# Changing a nanobody against a MarR family regulator

The surface covered by this binder was a patchwork: an acidic stretch of helix, an adjoining loop with aromatic side chains, and a helix near the C-terminus presenting lysine, leucine and asparagine. It belonged to a MarR family transcriptional regulator from Cytophagales, and the binder was a 125-residue nanobody (VHH). The structures here were all modeled, so every effect on binding is a prediction rather than a measurement.

Target sequence: MTEQEFTILDELYFLTSYQDLSEAVGLEEAALLNSLKSLLEKKWIRCYKEADQELPYEDTDLEKDYARYYYLASKEGLLKHNQQ

Starting nanobody: QVQLVESGGGSVQAGGSLRLSCAASGSTSSIYIMGWFRQAPGKEREGVAALNVRRGRTYYANSVKGRFTVSLDNAKNTVYLQMNSLKPEDTALYYCAALVDLDSVPVDYGDFDYWGQGTQVTVSA

Structure prediction before any mutation:
């Protein structure tokens, strides 16, 4: 787990819009996008189009739509986070 | 297993304060995140504040930052939510929740492992 990934998970205890996440972590947009891809590929976060509509990894288009999504730490991600 | 019991809800005028309590019992050593959620009529349940009890890290929803404070009394296994500068928009049923450090139970969206019954907070204009 990278330091940036660790910081992002600390902001995802609850379902969080991209805008609120970006403001909270203060990362450059490209760095945040790359970390979100890595976290989603690892299944350490979950991605939502709407509050009640989770998107499986295969159905996301992060390059195009990352700023329109909501993110939530998965239990696996939080267990890994707690072990750091 | 973990049991959570909330208390401290009530009615208050806008600008007032309330302190919610959540007493945890059972296998409390397995808890690593305690959270407060709320649900207003006609709205979805939303996260309000969380405490990572292992690291002391606190998290707040933007709508409550600077007004609400989550804290832990380890001796009593009790988490508090101090709510200051209350607004009518804070009116909701408030739930305490716990996420435990156990690998055996997957958690779906919005679900911590254990939940309290909820305590009502009503803020009148």
């Amino acid at each position: 787990m990278t330091e940036q990934e660790f910081t992002i998970l600390d902001e995802l205890y609850f379902l969080t819009s991209y805008q609120d996440l970006s403001e909270a972590v203060g990362l450059e947009e490209a760095a945040l996008l790359n970390s979100l891809k890595s976290l989603l590929e690892k299944k350490w976060i979950r991605c939502y189009k709407e509050a009640d509509q989770e998107l499986p990894y295969e159905d996301t288009d992060l390059e195009k739509d990352y700023a329109r999504y909501y993110y939530l730490a998965s239990k696996e991600g939080l267990l890994k986070h707690n072990q750091q | 297993q973990v049991q959570l019991v909330e208390s401290g809800g009530g009615s208050v005028q806008a600008g007032g304060s309330l302190r919610l309590s959540c007493a945890a019992s059972g296998s409390t050593s397995s808890i690593y995140i305690m959270g407060w959620f709320r649900q207003a009529p006609g709205k979805e349940r939303e996260g309000v504040a969380a405490l990572n009890v292992r690291r002391g890290r606190t998290y707040y929803a933007n709508s409550v930052k600077g007004r609400f404070t989550v804290s832990l009394d380890n001796a009593k296994n009790t988490v508090y939510l101090q709510m200051n500068s209350l607004k009518p928009e804070d009116t909701a049923l408030y739930y305490c929740a716990a996420l435990v450090d156990l690998d055996s139970v997957p958690v779906d969206y919005g679900d911590f492992d254990y939940w309290g019954q909820g305590t009502q907070v009503t803020v009148s204009a």

Numbering is sequential along each chain and follows no antibody scheme. Target residues are always labeled as such, and all others are the binder's.

At the start, the binder's CDR1 loop lay against target Tyr13, Leu78, Leu79 and Asn82. CDR2 faced target Asp10, Glu11, Tyr13 and Phe14, while CDR3 made contacts around target Lys75 and Arg46. Each mutant was built on the running best, initially the starting nanobody, and compared with it.

Mutant 1. The change p.Arg55Tyr replaced a CDR2 arginine that rested on target Phe6 and formed a salt bridge with target Asp10. It came out behind in the prediction. The tyrosine lay against target His81 and Asn82 instead, hydrogen bonding to the backbone of target Gln84. A neutral ring probably suited the edge of the acidic patch less well than a flexible, positive side chain.

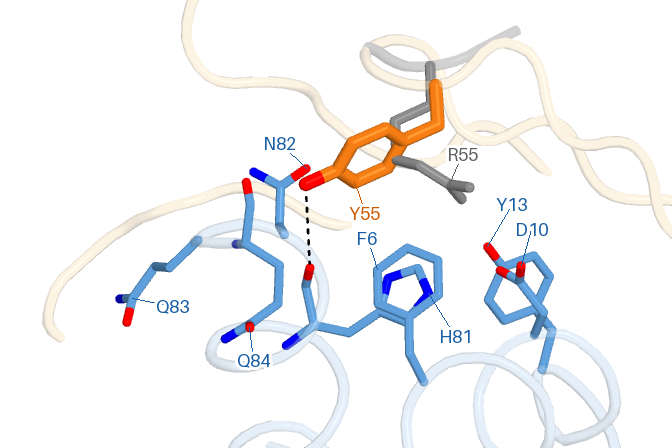
The change p.Arg55Tyr, with the old side chain in gray, the new one in orange, and target residues including Phe6, Asp10, His81 and Asn82 in blue. Dashes in these pictures mark polar contacts in a single prediction; a bond that most other predictions lack is treated as absent in the text.

Mutant 2. Ala50 in CDR2 sat against target Tyr13 and Phe14, and p.Ala50Leu enlarged it. This was predicted to be deleterious. Leucine touched the same rings, but Phe37 lost target Phe14, and Arg57 lost its salt bridge to target Glu11. The extra bulk may have displaced its neighbors.

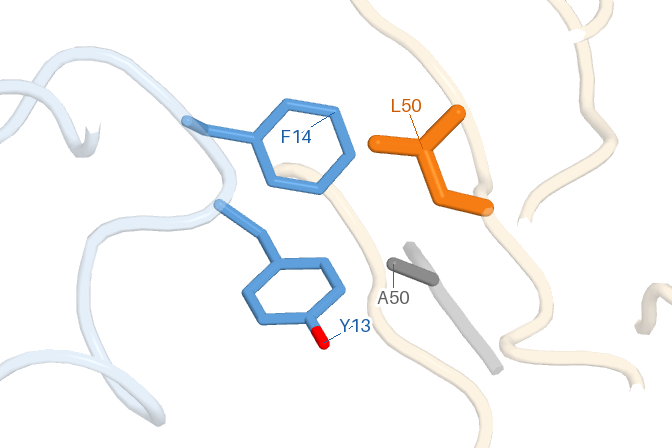
The change p.Ala50Leu beside target Tyr13 and Phe14.

Mutant 3. Here p.Arg54Lys was paired with p.Val107Lys. Arg54 only grazed target Asn82, while Val107 touched target Lys75 and made a backbone hydrogen bond to target Arg46. The pair was predicted to be neutral and was not kept. Lys54 settled against target Asn82, whereas Lys107 found no consistent partner. Either the effects offset each other or neither mattered much.

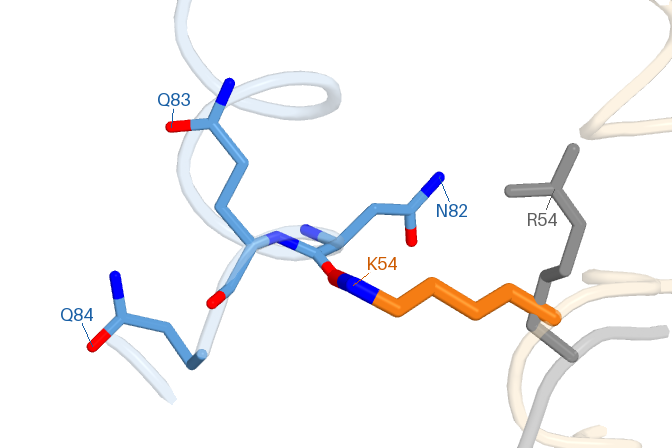
The change p.Arg54Lys with target Asn82, Gln83 and Gln84.

Mutant 4. The changes p.Ile33Asp and p.Leu102Pro altered a CDR1 residue touching target Tyr13 and Leu78, and a CDR3 residue whose backbone bonded to target Lys75. The mutant came out level in the prediction and was set aside. Asp33 hydrogen bonded to target Tyr13 and Asn82, and Pro102 met target Leu79. These contacts may have compensated for those lost with target Leu78 and Lys75.

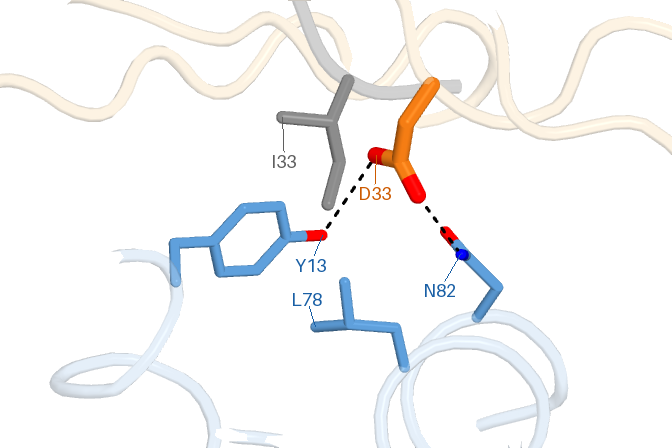
The change p.Ile33Asp among target Tyr13, Leu78 and Asn82.

Mutant 5. This mutant combined p.Tyr32Phe and p.Tyr109Met. Tyr32 contacted target Leu78, Leu79 and Asn82. Tyr109 lay among target Leu15, Tyr48, Ala51 and Leu72, hydrogen bonding to the alanine's backbone. Predicted binding was about the same, so the running best stood. Phe32 preserved the ring's contacts, but Met109 had no lasting hold on the target, suggesting that Tyr109 contributed less than its snug position implied.

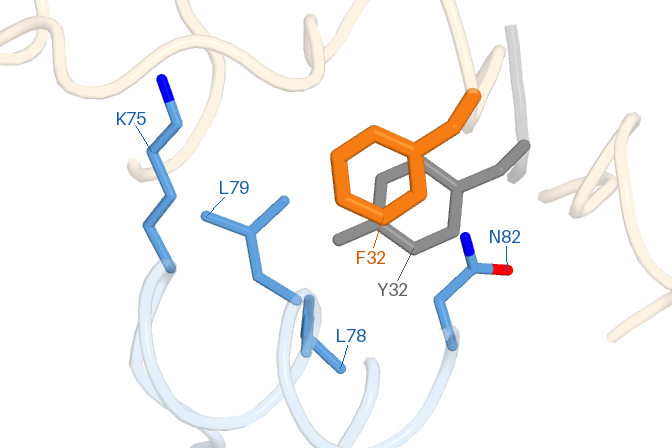
The change p.Tyr32Phe with target Lys75, Leu78, Leu79 and Asn82.

Mutant 6. Tryptophans entered through p.Arg57Trp and p.Val107Trp. Arg57 had formed salt bridges with target Asp10 and Glu11, and Val107 had contacted target Arg46 and Lys75. The mutant was expected to be a weaker binder. Trp57 turned to target Phe6 and His81, while Trp107 retained only target Lys75. Losing the charge pairing was a plausible cause, although neither change was tested alone.

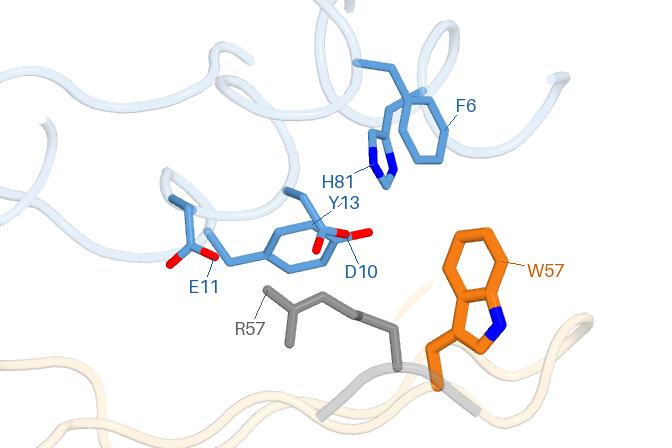
The change p.Arg57Trp with target Phe6, Asp10, Glu11 and His81.

Mutant 7. Tyr59 in CDR2 lay across target Glu11, Tyr13 and Phe14, and p.Tyr59Glu made it acidic. The change was predicted to be neutral and was not carried forward. Glu59 still touched the rings but brought its negative charge close to target Glu11. A new salt bridge between Asp111 and target Arg46 may have balanced that repulsion.

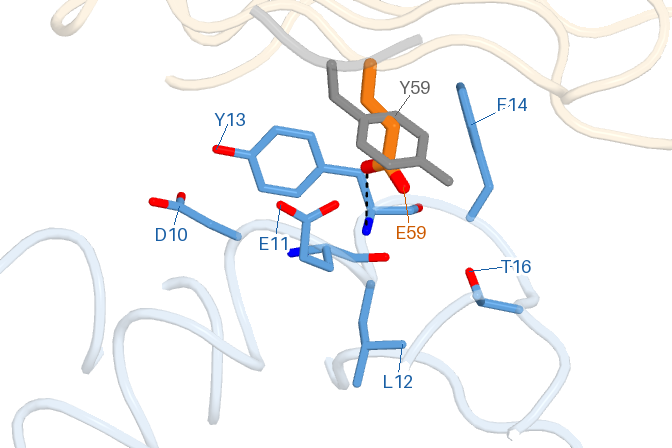
The change p.Tyr59Glu near target Glu11, Tyr13 and Phe14.

Mutant 8. The change p.Leu99Ile moved the branch point of a CDR3 side chain that touched target Leu78. It came out ahead in the prediction and became the running best. Isoleucine kept that contact, while Asp111 gained a salt bridge to target Arg46. Branching nearer the backbone may have favored a useful CDR3 shape, but the local contacts did not explain the result.

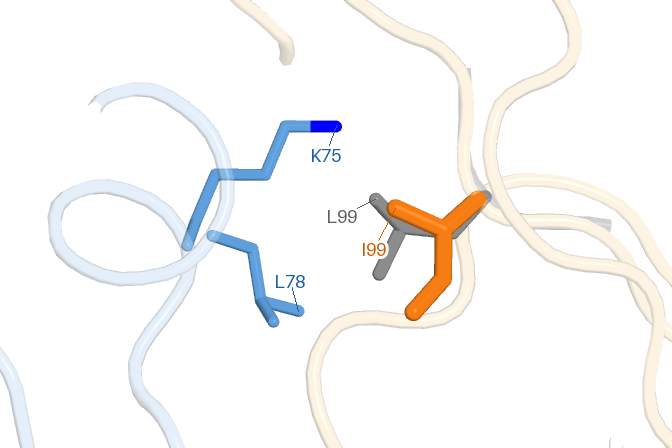
The change p.Leu99Ile beside target Lys75 and Leu78.

Mutant 9. Asp101 in CDR3 hydrogen bonded to target Asn82, and p.Asp101Ser shortened it and removed its charge. The result was a large predicted loss. Serine merely brushed target Leu79 and Asn82, and the backbone bond from Leu102 to target Lys75 disappeared. The carboxylate may have helped position this stretch of the loop.

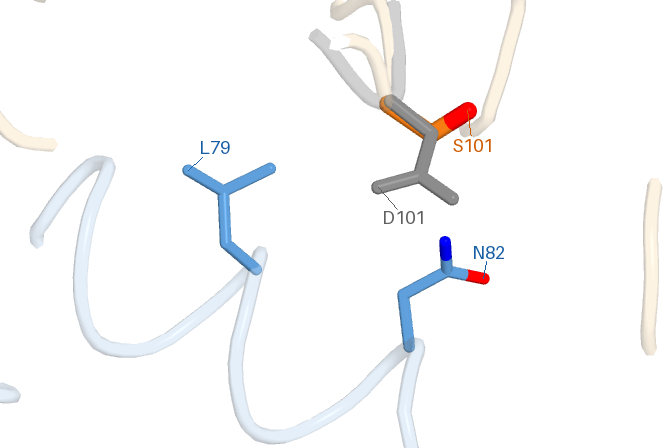
The change p.Asp101Ser with target Leu79 and Asn82.

Mutant 10. The pair p.Asp101Glu and p.Asp113Ser lengthened the aspartate bonded to target Asn82 and removed the one forming a salt bridge with target Lys75. It came out far behind in the prediction. The binder could not be placed reliably on the target, so no new contacts could be assigned. Either change, or both, could have been responsible.

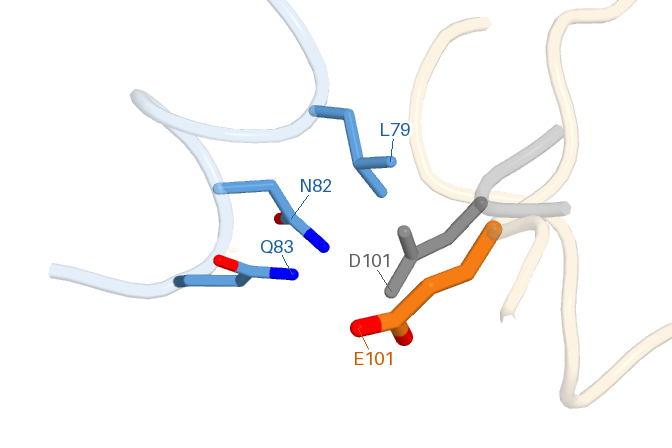
The change p.Asp101Glu with target Leu79, Asn82 and Gln83.

Mutant 11. With p.Arg55Leu, a hydrophobic residue replaced the arginine that contacted target Phe6 and Asp10. This was predicted to be deleterious. Leucine touched target Phe6, His81 and Asn82 but could form no salt bridge, and Tyr32 and Arg54 lost hydrogen bonds to the target. As with tyrosine, added packing apparently could not replace arginine's charged, hydrogen-bonding tip.

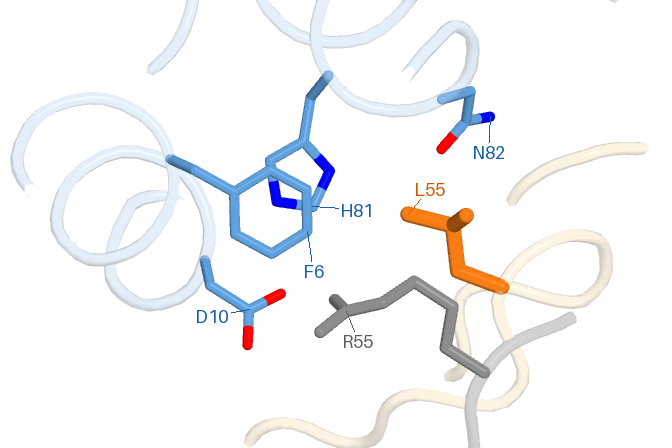
The change p.Arg55Leu among target Phe6, Asp10, His81 and Asn82.

Mutant 12. The change p.Asp101Asn swapped the carboxylate bonded to target Asn82 for a neutral amide of similar shape. The mutant was expected to be a much weaker binder. Yet Asn101 still hydrogen bonded to target Asn82. That pointed to the negative charge as the important feature, although Asp101 had shown no salt bridge with the target to account for it.

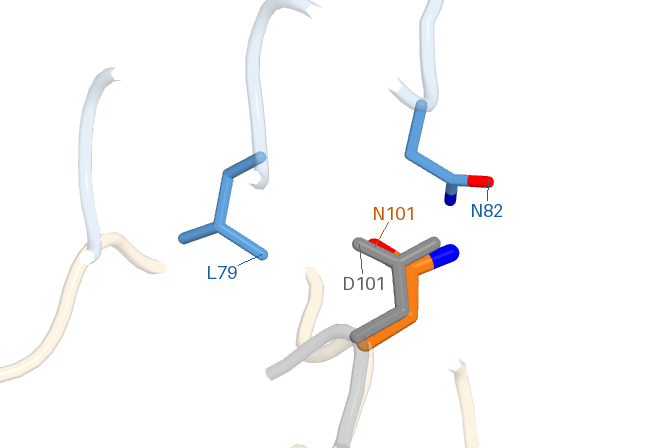
The change p.Asp101Asn beside target Leu79 and Asn82.

Mutant 13. On its own, p.Asp113Thr replaced the CDR3 aspartate paired with target Lys75. A large predicted loss followed, and the model gave no dependable arrangement of the complex. The salt bridge likely served as an anchor. Its removal might also have been enough to explain mutant 10, leaving the effect of Glu101 unresolved.

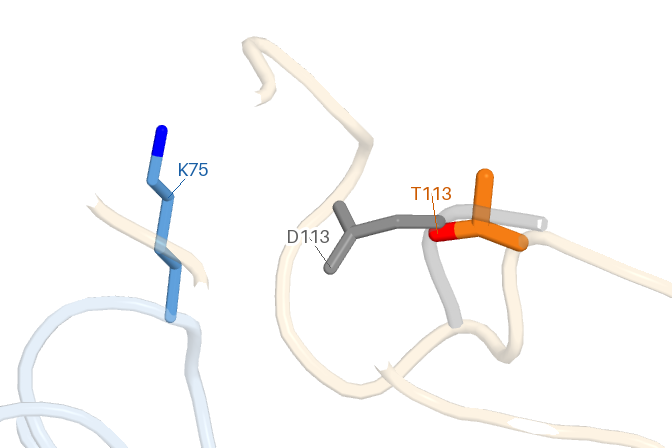
The change p.Asp113Thr with target Lys75.

Mutant 14. The changes p.Ile33Leu and p.Val100Glu came together. Ile33 touched target Tyr13 and Leu78, and the Val100 backbone hydrogen bonded to target Lys75. The combination was predicted to be strongly deleterious. Leu33 kept only target Tyr13, while Glu100 lost the backbone bond and scarcely reached target Lys75 and Leu79. Both may have loosened the hold on that helix, but their effects could not be separated.

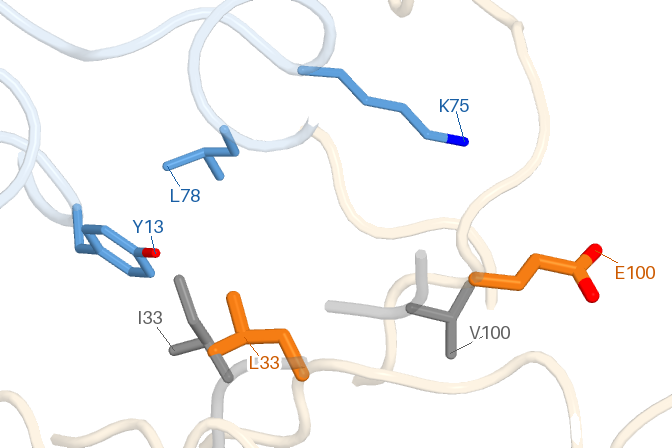
The changes p.Ile33Leu and p.Val100Glu with target Tyr13, Lys75 and Leu78.

Mutant 15. Val100, bonded through its backbone to target Lys75, became aromatic in p.Val100Tyr. This mutant came out behind in the prediction. The backbone bond survived, so the contacts offered no clear explanation. A compact valine may simply have fitted the loop better than a longer side chain.

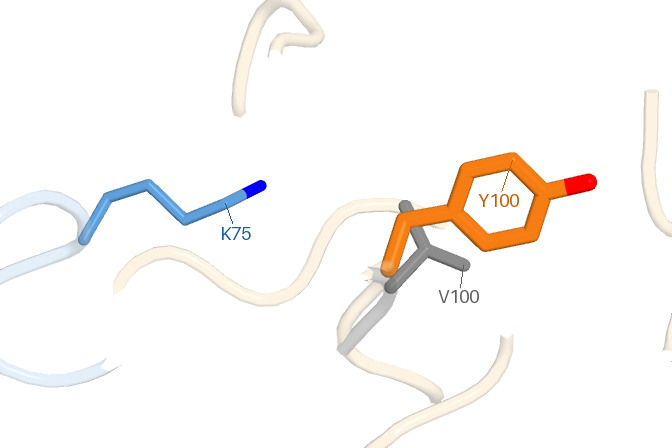
The change p.Val100Tyr near target Lys75.

Mutant 16. In p.Asp101Tyr, a bulky ring replaced the aspartate that hydrogen bonded to target Asn82. The predicted loss was large. Tyrosine leaned on that asparagine without bonding to it, Ile99 lost target Leu78, and Val100 and Leu102 lost their backbone bonds to target Lys75. Serine, asparagine and tyrosine all lacked the negative charge, making that the likeliest shared cause.

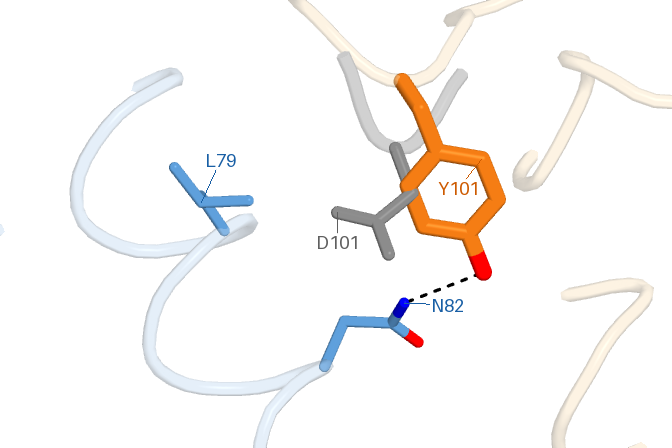
The change p.Asp101Tyr with target Leu79 and Asn82.

Mutant 17. In the running best, Tyr59 rested on target Glu11 and Phe14, and p.Tyr59Arg gave it a positive charge. The change was predicted to be beneficial and was kept alongside Ile99. Arginine preserved that packing, formed a salt bridge with target Glu11, and hydrogen bonded to that residue's backbone and to target Thr16. Since glutamate here had been neutral in the prediction, reach and hydrogen bonding probably mattered along with charge.

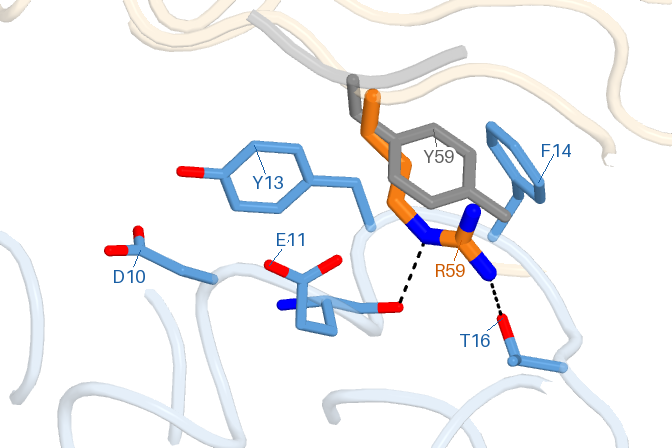
The change p.Tyr59Arg among target Glu11, Tyr13, Phe14 and Thr16.

Mutant 18. This mutant joined p.Tyr32Ala with p.Phe112Tyr. Tyr32 touched target Leu78 and Asn82 and hydrogen bonded to target His81 and the backbone of target Asn82, whereas Phe112 just skimmed target Tyr13. The pair gave a predicted gain and became the running best. Ala32 made little contact, while Tyr112 hydrogen bonded to the backbone of target Tyr13. Asn52 and Arg54 engaged target Asn82 as Asp101 lost its bond there, and Arg55 lost its salt bridge. The new hydroxyl, the freed space or both may have helped.

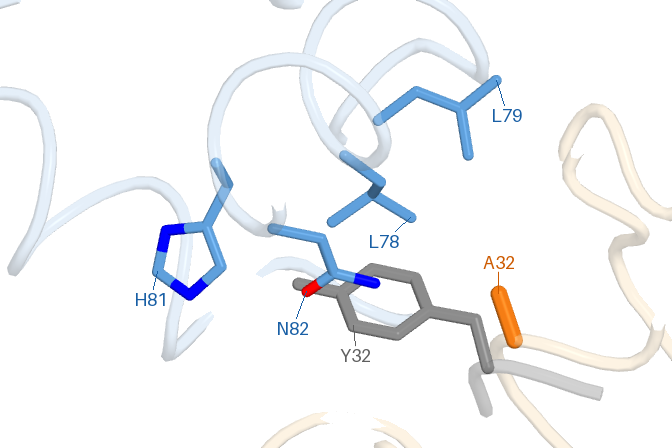
The change p.Tyr32Ala with target Leu78, Leu79, His81 and Asn82.

Mutant 19. Gly110 in CDR3 was only in glancing contact with target Leu72, and p.Gly110Ser gave it a side chain. The prediction was essentially unchanged, and glycine stayed. Serine did settle against target Leu72, but a small polar group on a hydrophobic residue probably added little.

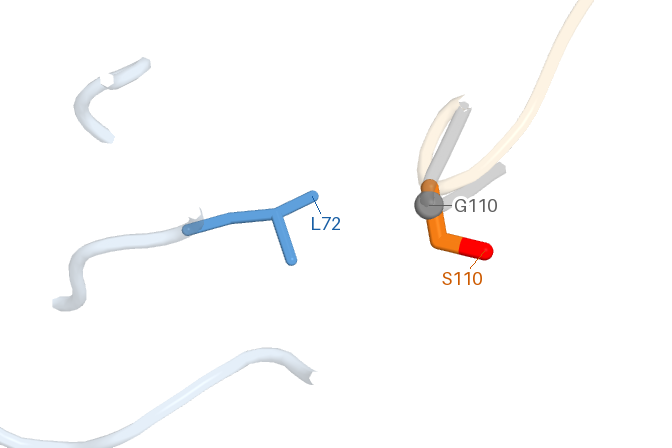
The change p.Gly110Ser beside target Leu72.

The best design overall was mutant 18, carrying p.Tyr32Ala, p.Tyr59Arg, p.Leu99Ile and p.Phe112Tyr. It came out far ahead of the starting nanobody in the prediction, with a confidently modeled interface.

Final nanobody: QVQLVESGGGSVQAGGSLRLSCAASGSTSSIAIMGWFRQAPGKEREGVAALNVRRGRTRYANSVKGRFTVSLDNAKNTVYLQMNSLKPEDTALYYCAAIVDLDSVPVDYGDYDYWGQGTQVTVSA

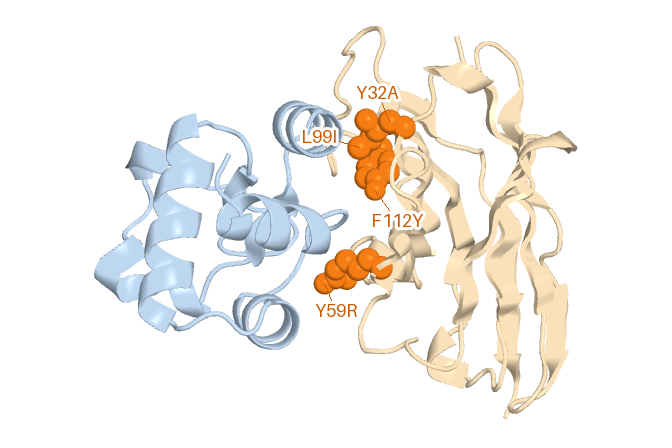
The whole final complex, with the target in pale blue, the binder in pale orange, and side chains that differ from the start as orange spheres.

Across these mutants, the predictions favored a positive CDR2 facing the target's acidic helix. Arg57 paired with target Asp10 and Glu11, and Arg59 reached target Glu11 and Thr16. Arginine was also preferred at position 55, although in the final model it lay on target Phe6 and bonded to the backbones of target His81 and Gln84.

In CDR3, they favored aspartate at position 113, opposite target Lys75, and at 101, where charge seemed to matter more than any one hydrogen bond. Asp111 added a salt bridge to target Arg46 but was never varied. Compact, branched residues suited positions 99 and 100, and a small one suited position 50, against target Tyr13 and Phe14. Ala32 and Tyr112 were favored as a pair.

The changes to avoid, by these predictions, were removing the charge at 101 or 113, adding bulk at 50 or 100, and trading Arg55, or possibly Arg57, for a hydrophobic or aromatic side chain.